User: A tyrosine sits in a loop of my target, a HepT-like domain-containing protein, just beyond a helix that mixes hydrophobic and charged side chains. How does a 64-residue minibinder meet that surface?

Target: MEERIKVLLAELDAQGREILRLHASIENKVQLLRGVPENEDLTVSLAYKLHNLYSAYENMFKLVAGFFENQIEDFGSYHLSLLKRMLLAIEGIRPAMLTEDTYRILDELRGFRHVFRHAYSYQLDAERIVRLADKSVRLKQIFSGDFEDFTGKLRR

Starting binder: MTQKEILKLISKKVIDWYFENEGASNDQIDDKLEELIKKYLPGSDVSEIFKEDENDFLKSKFAQ

This is the structural model for those sequences.
């Protein structure tokens, strides 16, 4: 049992590093886009990175859900989305992974990724994409605390 | 308008709508997409137009 948690913690750390690399990539791209906001290719590239950023967070949440929640056959909140479930503490099973402020930014990224997957055009509004990328900077900061709190609880 | 041009219009409209409707769920987004498809592409097969496959956006080269 303790060994399984150590494996999970290693997987979460590895996924956390990937998330940080994506955050850095987004921060660099947004600076370039501000210099040439009419550049559609940079806008699409930044949008694609934001899509990938949420996918990387989702992969981390899948690791957590797969580890803790497969043993819950009769859990009433099972119908909630993966992201929403990470906001819940499940008594006797796992702590909440997210605080509400982190959830709200991730929820914006979730919706954006969903819309982006169905878009047939790169005619995105650079200003809106930059605003979302700026929120991702705050997301990085506040999720760092949530991650440390969650993994700290698992180590005890 | 060609079908491709209509799909671009629909894409722009749903993106604009999403940014004006903060917090919309995936189901609400799908409902809006369906509404727009029915309006601008009546009689089209919605399931054929939109796939939930992870790689759909790569195939369209919309990231390129």
């Amino acid at each position: 049992m303790e060994e399984r948690i150590k494996v999970l913690l290693a997987e979460l750390d590895a996924q956390g590093r990937e998330i940080l690399r994506l955050h850095a990539s987004i921060e660099n791209k947004v600076q370039l886009l501000r210099g040439v906001p009419e550049n559609e290719d940079l806008t699409v590239s930044l949008a694609y990175k934001l899509h990938n950023l949420y996918s990387a967070y989702e992969n981390m949440f899948k690791l957590v859900a797969g580890f803790f929640e497969n043993q819950i056959e009769d859990f009433g909140s099972y119908h909630l989305s993966l992201l929403k479930r990470m906001l819940l503490a499940i008594e006797g099973i796992r702590p909440a992974m997210l605080t509400e402020d982190t959830y709200r930014i991730l929820d914006e990224l979730r919706g954006f990724r969903h819309v982006f997957r169905h878009a047939y055009s790169y005619q995105l509004d650079a200003e809106r994409i930059v605003r979302l990328a700026d929120k991702s900077v705050r997301l990085k900061q506040i999720f760092s605390g949530d991650f440390e709190d969650f993994t700290g609880k698992l180590r005890r | 308008m060609t079908q491709k041009e209509i799909l671009k219009l629909i894409s722009k409209k749903v993106i604009d709508w999403y940014f004006e409707n903060e917090g919309a769920s995936n189901d609400q987004i799908d409902d809006k997409l369906e509404e727009l498809i029915k309006k601008y592409l009546p009689g089209s097969d919605v399931s054929e137009i939109f796939k939930e496959d992870e790689n759909d956006f790569l195939k369209s080269k919309f990231a390129q």

Advisor: All the structures and outcomes here come from computation, not measurement. That tyrosine is the target's Y120, and it touches the binder's L7 and F50. The binder's first helix lies across target F112 and V115, its second meets target H114, and its third reaches target Y48 and H51.

User: What does the first step, Y18G+F50H in the binder, do?

Advisor: Predicted binding is reduced. Y18, in the first helix, rests against target G111, F112 and V115 and hydrogen-bonds to the target backbone, while F50, in the third, covers target H118 and Y120. The variant has no reliable placement. Losing aromatic surface is a likely cause, but either mutation could be responsible.

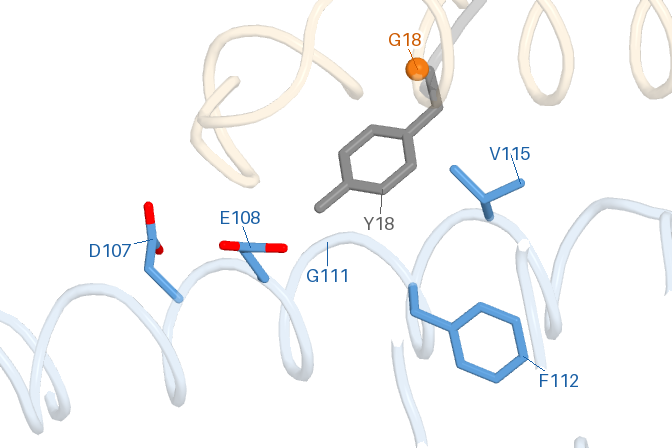
Y18G near target G111, F112 and V115, with the old side chain gray, the new residue orange and the target's residues blue. The close-ups each come from a single predicted structure, whose polar contacts are dashed; the text goes by what most predictions agree on, which may be fewer bonds.

User: And N26H?

Advisor: The modelled interaction gets weaker. N26, in the second helix, hydrogen-bonds to target R110 and touches H114. A histidine ring may not reproduce the amide's geometry, though the variant's position is too uncertain to tell.

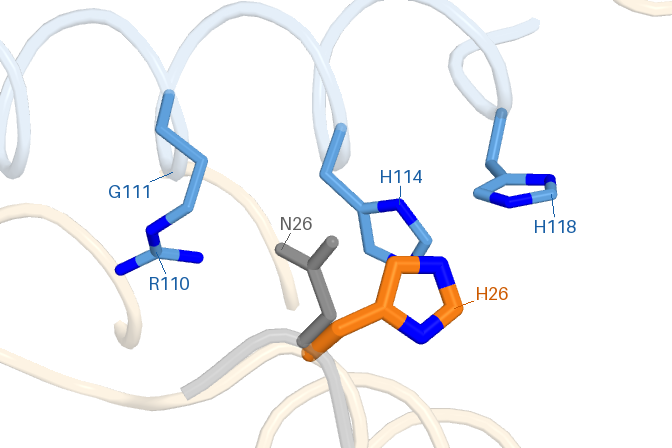
N26H overlaid on the earlier pose, beside target R110 and H114.

User: What about Y18W?

Advisor: Predicted affinity is higher, and this becomes the current lead. Tryptophan gives up the tyrosine's hydrogen bonds to the backbone of target E108 and F112, but lies against E108, G111, F112 and V115. Glycine leaves an open patch on a helix, and a broader ring plausibly covers it better.

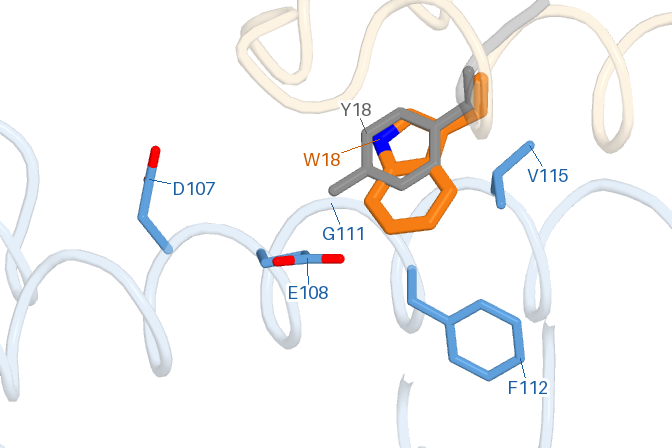
Y18W with target E108, G111, F112 and V115.

User: How does S11V+W18T compare with that?

Advisor: It is predicted to be very damaging. S11, in the first helix, nestles against target A119 and Y120 and hydrogen-bonds to the Y120 backbone. Valine lacks that hydroxyl, and threonine cannot span the tryptophan's patch. No dependable complex emerges, and the two effects cannot be separated.

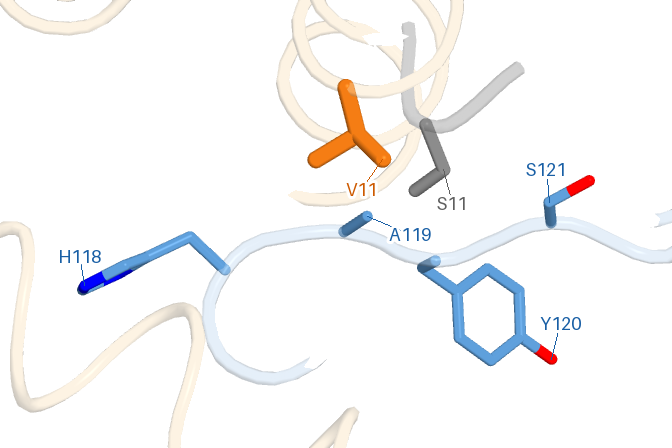
S11V beside target A119, Y120 and S121.

User: What happens with F19N?

Advisor: Predicted binding is greatly reduced. F19, in the first helix, sits among target F112, R128 and I129. With asparagine the binder finds no clear position, probably because a small polar amide cannot fill that largely nonpolar space.

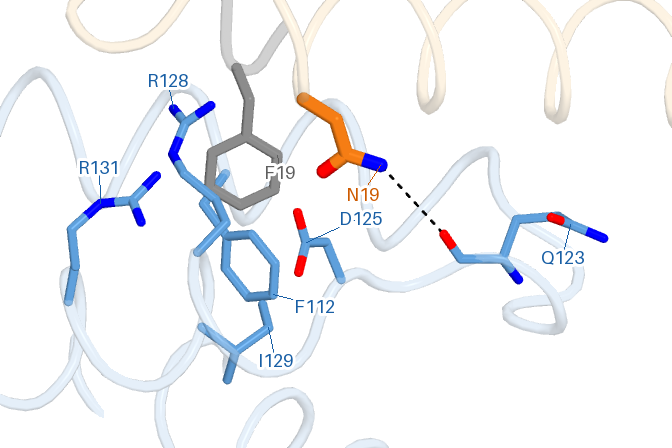
F19N with target F112, R128 and I129.

User: And E22P?

Advisor: The modelled interaction gets much stronger, so E22P joins Y18W in the current lead. E22, in the loop after the first helix, forms a salt bridge with target K135 but also presses against the negative E108. Proline keeps the E108 contact and loses both charge interactions. Relief of repulsion, perhaps with a stiffer loop, seems to outweigh the lost bridge. Binder S11 also trades its packing against target Y120 for a hydrogen bond to the S121 backbone.

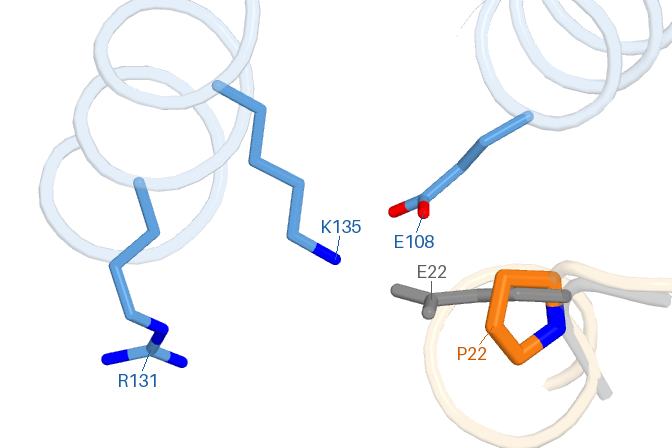
E22P near target E108 and K135.

User: What does K59G do?

Advisor: Predicted affinity is lower. Lysine and glycine alike only graze target Y48, so the contacts don't explain it. Glycine may loosen the binder's third helix.

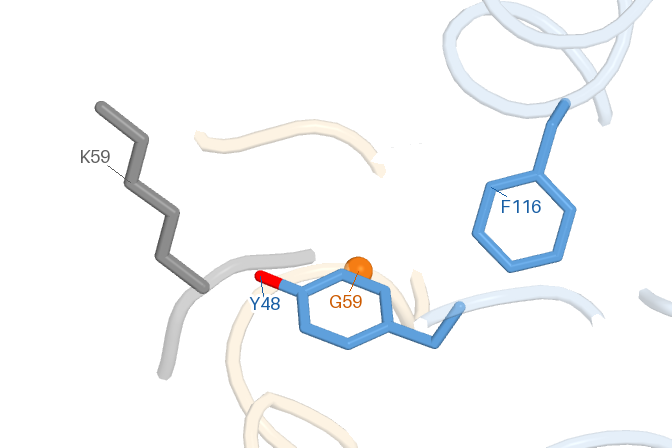
K59G near target Y48 and F116, with the old binder overlaid on the new pose.

User: How about I29F?

Advisor: This mutation is predicted to be damaging. I29, in the second helix, fits against target G111, H114 and V115. Phenylalanine meets H114 and H118 instead, and the binder sits differently, suggesting that the ring is too bulky for the original niche.

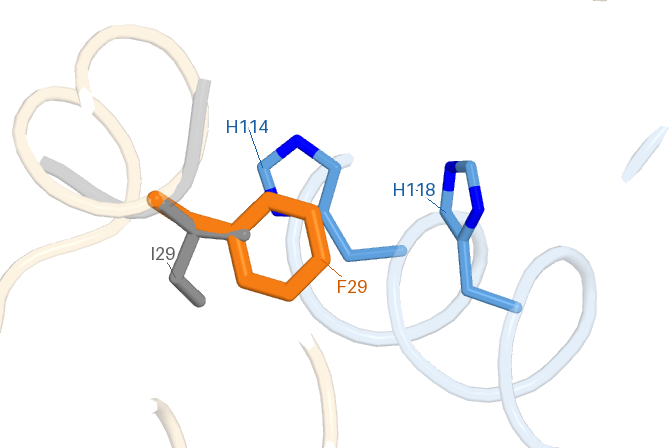
I29F with target H114 and H118, the old binder overlaid on the new pose.

User: And D30T?

Advisor: Predicted binding is sharply reduced. D30, in the second helix, both hydrogen-bonds to target H114 and lies against it, whereas threonine keeps only the bond. Elsewhere, binder I15 replaces V14 against target V115, and binder N26 gains packing with target R110. These modest shifts hardly explain so large a drop, though the negative charge may matter beside the histidine.

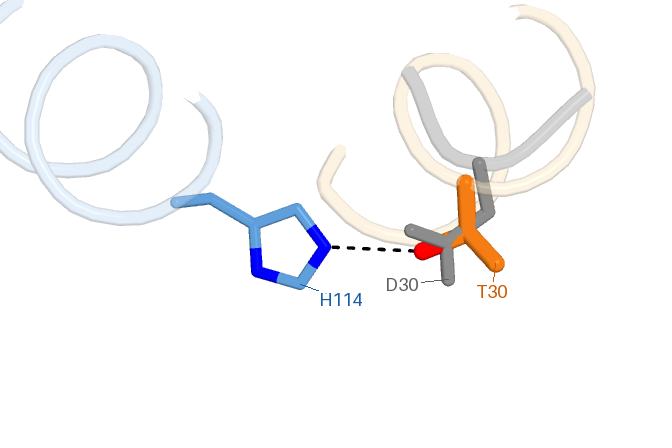
D30T beside target H114.

User: What comes of V14Y+F19R?

Advisor: The modelled interaction gets far weaker, with no trustworthy arrangement. In the first helix, V14 touches target V115, and F19 meets target F112, R128 and I129. Tyrosine could crowd the first contact, and arginine would bring a positive charge toward R128. Either or both may be at fault.

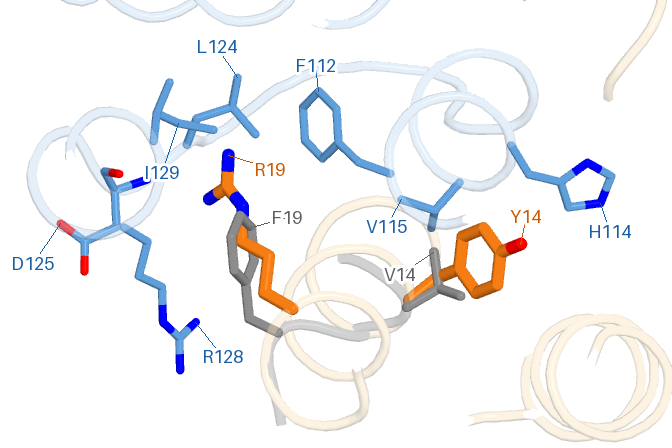
V14Y+F19R overlaid on the earlier pose, with target F112, V115 and R128.

User: And S25Q+D30T?

Advisor: Predicted affinity is much lower. Loop residue S25 only brushes target R110, while D30 holds target H114, and the variant cannot be placed with confidence. D30T alone already carries a large penalty, so this step says little about glutamine.

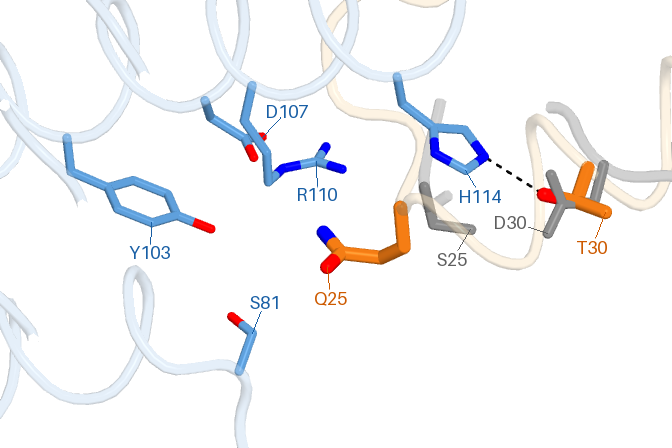
S25Q+D30T near target D107, R110 and H114.

User: What about S11P+F50G?

Advisor: The pair reduces predicted binding. Proline still touches target A119 but loses serine's hydrogen bonds to the Y120 and S121 backbone. Glycine gives up F50's contact with target H118 and merely skims Y120. The binder shifts: its L7 leaves target Y120, its F62 leaves target V44, and its I15 reaches target V115. Both new residues tend to disturb helices, so neither can be singled out.

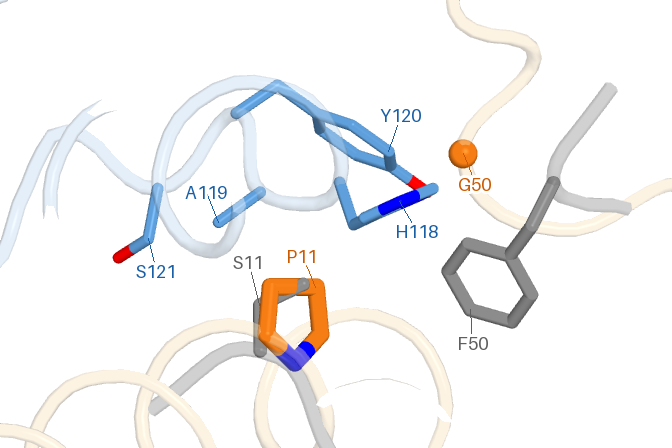
S11P+F50G with target H118, A119, Y120 and S121.

User: How does S11L fare?

Advisor: It is predicted to be severely damaging, and leaves no well-defined complex. Serine fits close against target A119 and bonds to the loop's backbone. Leucine's side chain cannot make those bonds and is probably too large for the space.

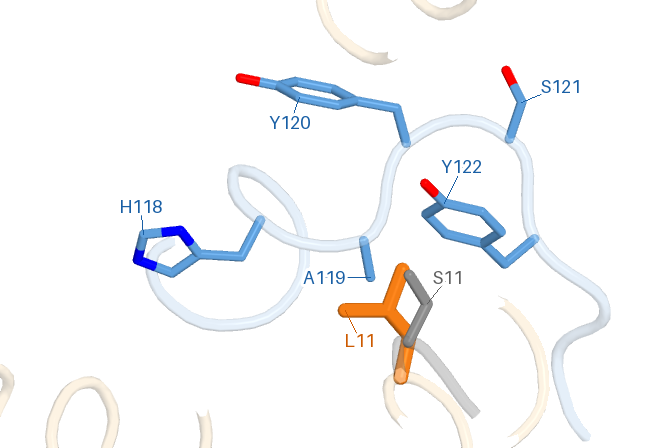
S11L beside target A119, Y120 and S121.

User: And F19T+K61Q?

Advisor: Predicted binding is strongly reduced, and the binder's placement becomes uncertain. K61, in the binder's tail, has no consistent target contact in the current lead. Removing the F19 ring from target F112, R128 and I129 is the likelier cause, given F19N, though this step doesn't isolate it.

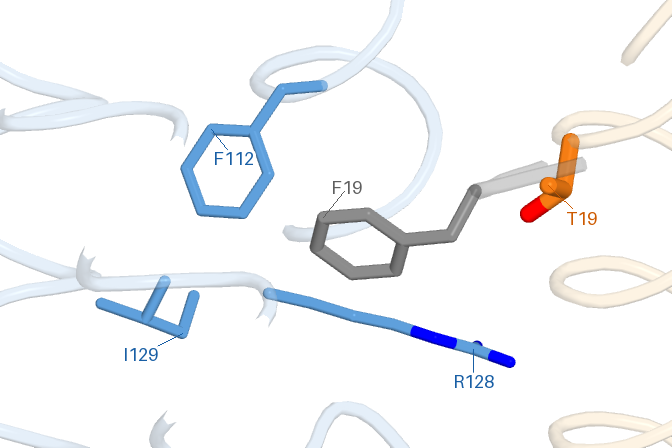
F19T with target F112, R128 and I129.

User: What does W18Y+F19Y give?

Advisor: Much lower predicted affinity. W18 and F19 both lean on target F112, and with two tyrosines no convincing fit appears. W18Y undoes an earlier gain, while F19Y may push a hydroxyl into nonpolar surroundings. Their shares are unknown, but keeping both positions aromatic is evidently not enough.

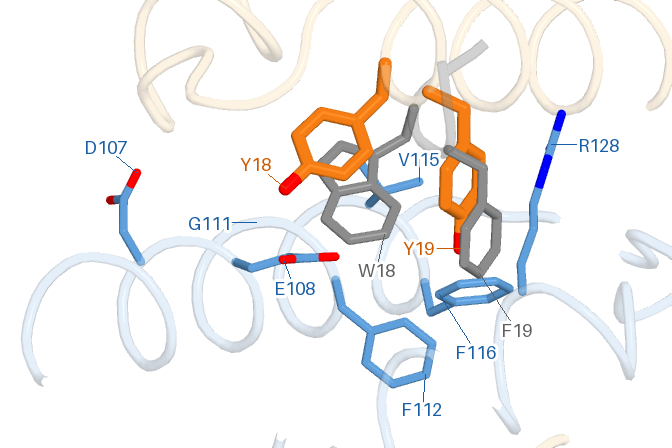
W18Y+F19Y near target E108, F112, V115 and R128.

User: How about A24G?

Advisor: The modelled interaction becomes much weaker, with no settled pose. Loop residue A24 hydrogen-bonds to target R110 through its backbone. Glycine could do the same, so that contact alone doesn't explain the result. Extra flexibility may unsettle the turn between the binder's first two helices.

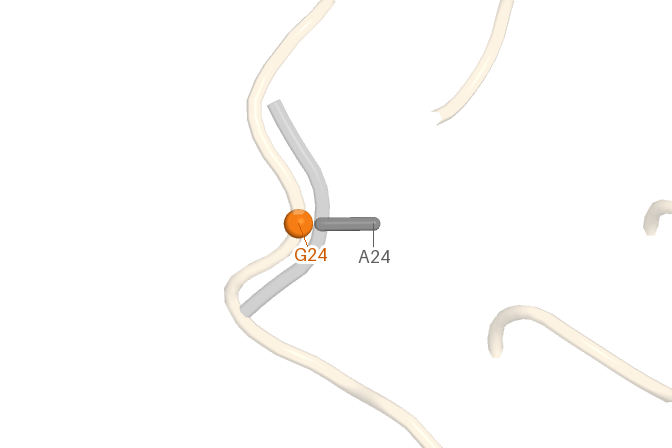
A24G, with no target residue close enough to be drawn.

User: And L33P?

Advisor: This is predicted to be highly damaging. L33 makes only glancing contact with target H118, yet the variant has no reliable docking position. Proline lacks the backbone hydrogen a helix needs, so it probably distorts the second helix, which carries N26, I29 and D30.

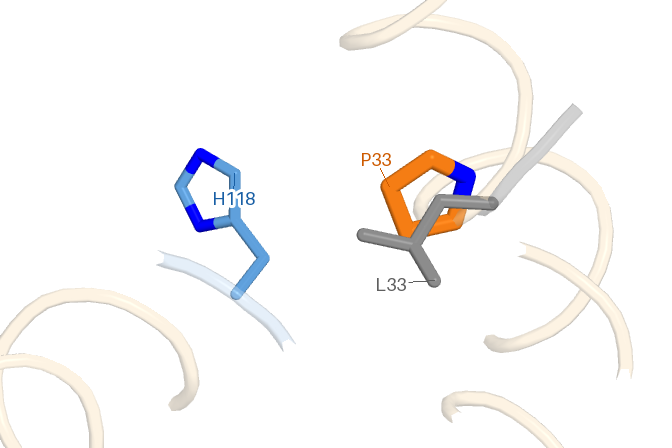
L33P near target H118.

User: What happens with D53L+D56N?

Advisor: Predicted binding is greatly improved, and both mutations enter the current lead. Neither aspartate in the third helix has a steady target contact, whereas L53 lies against target H118 and Y120, and N56 also meets Y120. Binder K8 and K12 gain contact with target Y122, and binder S11 regains packing with Y120 while losing its bond to target S121. Uncharged side chains plausibly suit these rings better, though the credit belongs to the pair.

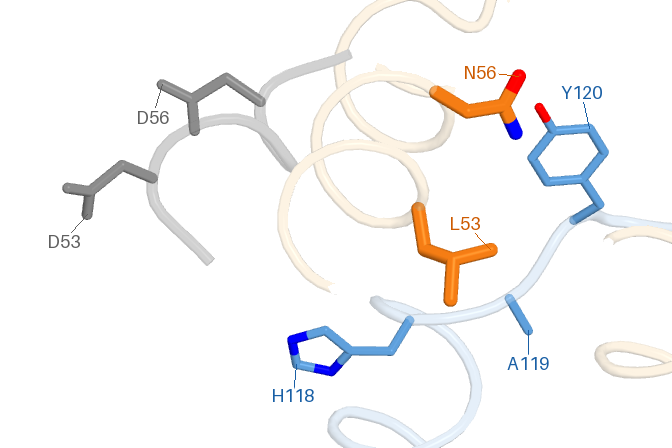
D53L+D56N with target H118, A119 and Y120, the old binder overlaid on the new pose.

User: And L53N?

Advisor: The modelled interaction gets weaker, so leucine stays. Asparagine still touches target H118 and Y120, and even adds A119 and a hydrogen bond to the H118 backbone. Binder K8 and S11 pick up target S121, but K8 and K12 lose target Y122, and K12 also loses Q123. Hydrophobic cover seems to be worth more here than an extra polar bond, which must compete with water.

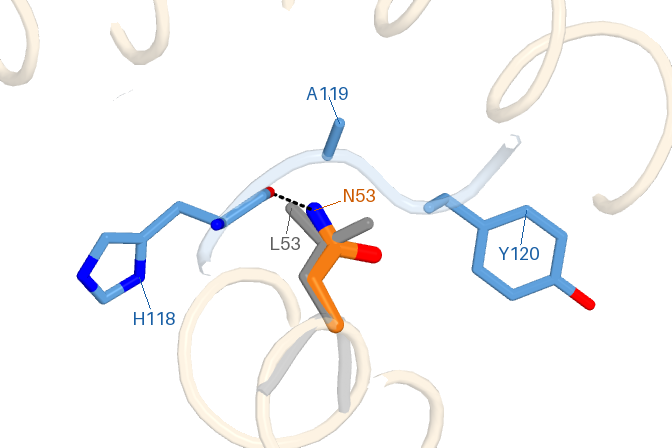
L53N beside target H118, A119 and Y120.

User: Which design comes out best overall?

Advisor: The one carrying Y18W+E22P+D53L+D56N. Its predicted binding is greatly improved over the start, and its interface is modelled with confidence.

Final binder: MTQKEILKLISKKVIDWWFENPGASNDQIDDKLEELIKKYLPGSDVSEIFKELENNFLKSKFAQ

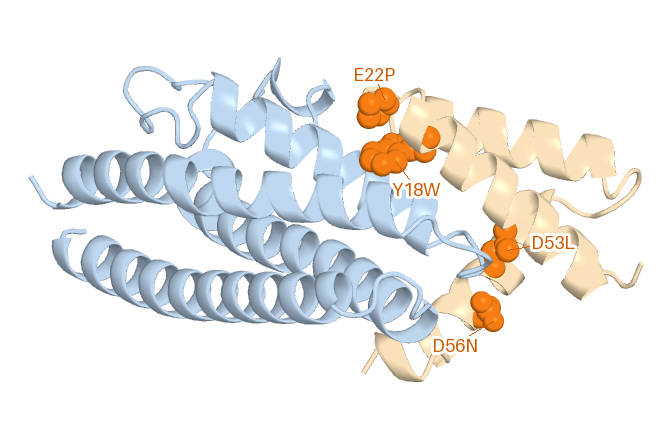
The whole final complex, with the target pale blue, the binder pale orange and the side chains that differ from the start as orange spheres.

User: So what does this target want from a binder?

Advisor: The predictions favor two large hydrophobic anchors on the binder's first helix: tryptophan at 18 over target G111, F112 and V115, and phenylalanine at 19 against target F112, R128 and I129. Beside target E108, they prefer proline to glutamate at binder position 22.

Around the target's Y120 loop, they favor a small hydrogen-bonding serine at binder position 11 and a hydrophobic leucine at 53, accompanied by asparagine at 56. Along target R110 and H114, they favor keeping the binder's A24, N26, I29 and D30, a compact aliphatic residue amid backbone and side-chain hydrogen bonds.

They argue against smaller or more polar anchors, extra bulk at 11 or 29, glycine at 24 or 59, and proline within the second helix, even where the original side chain scarcely reaches the target.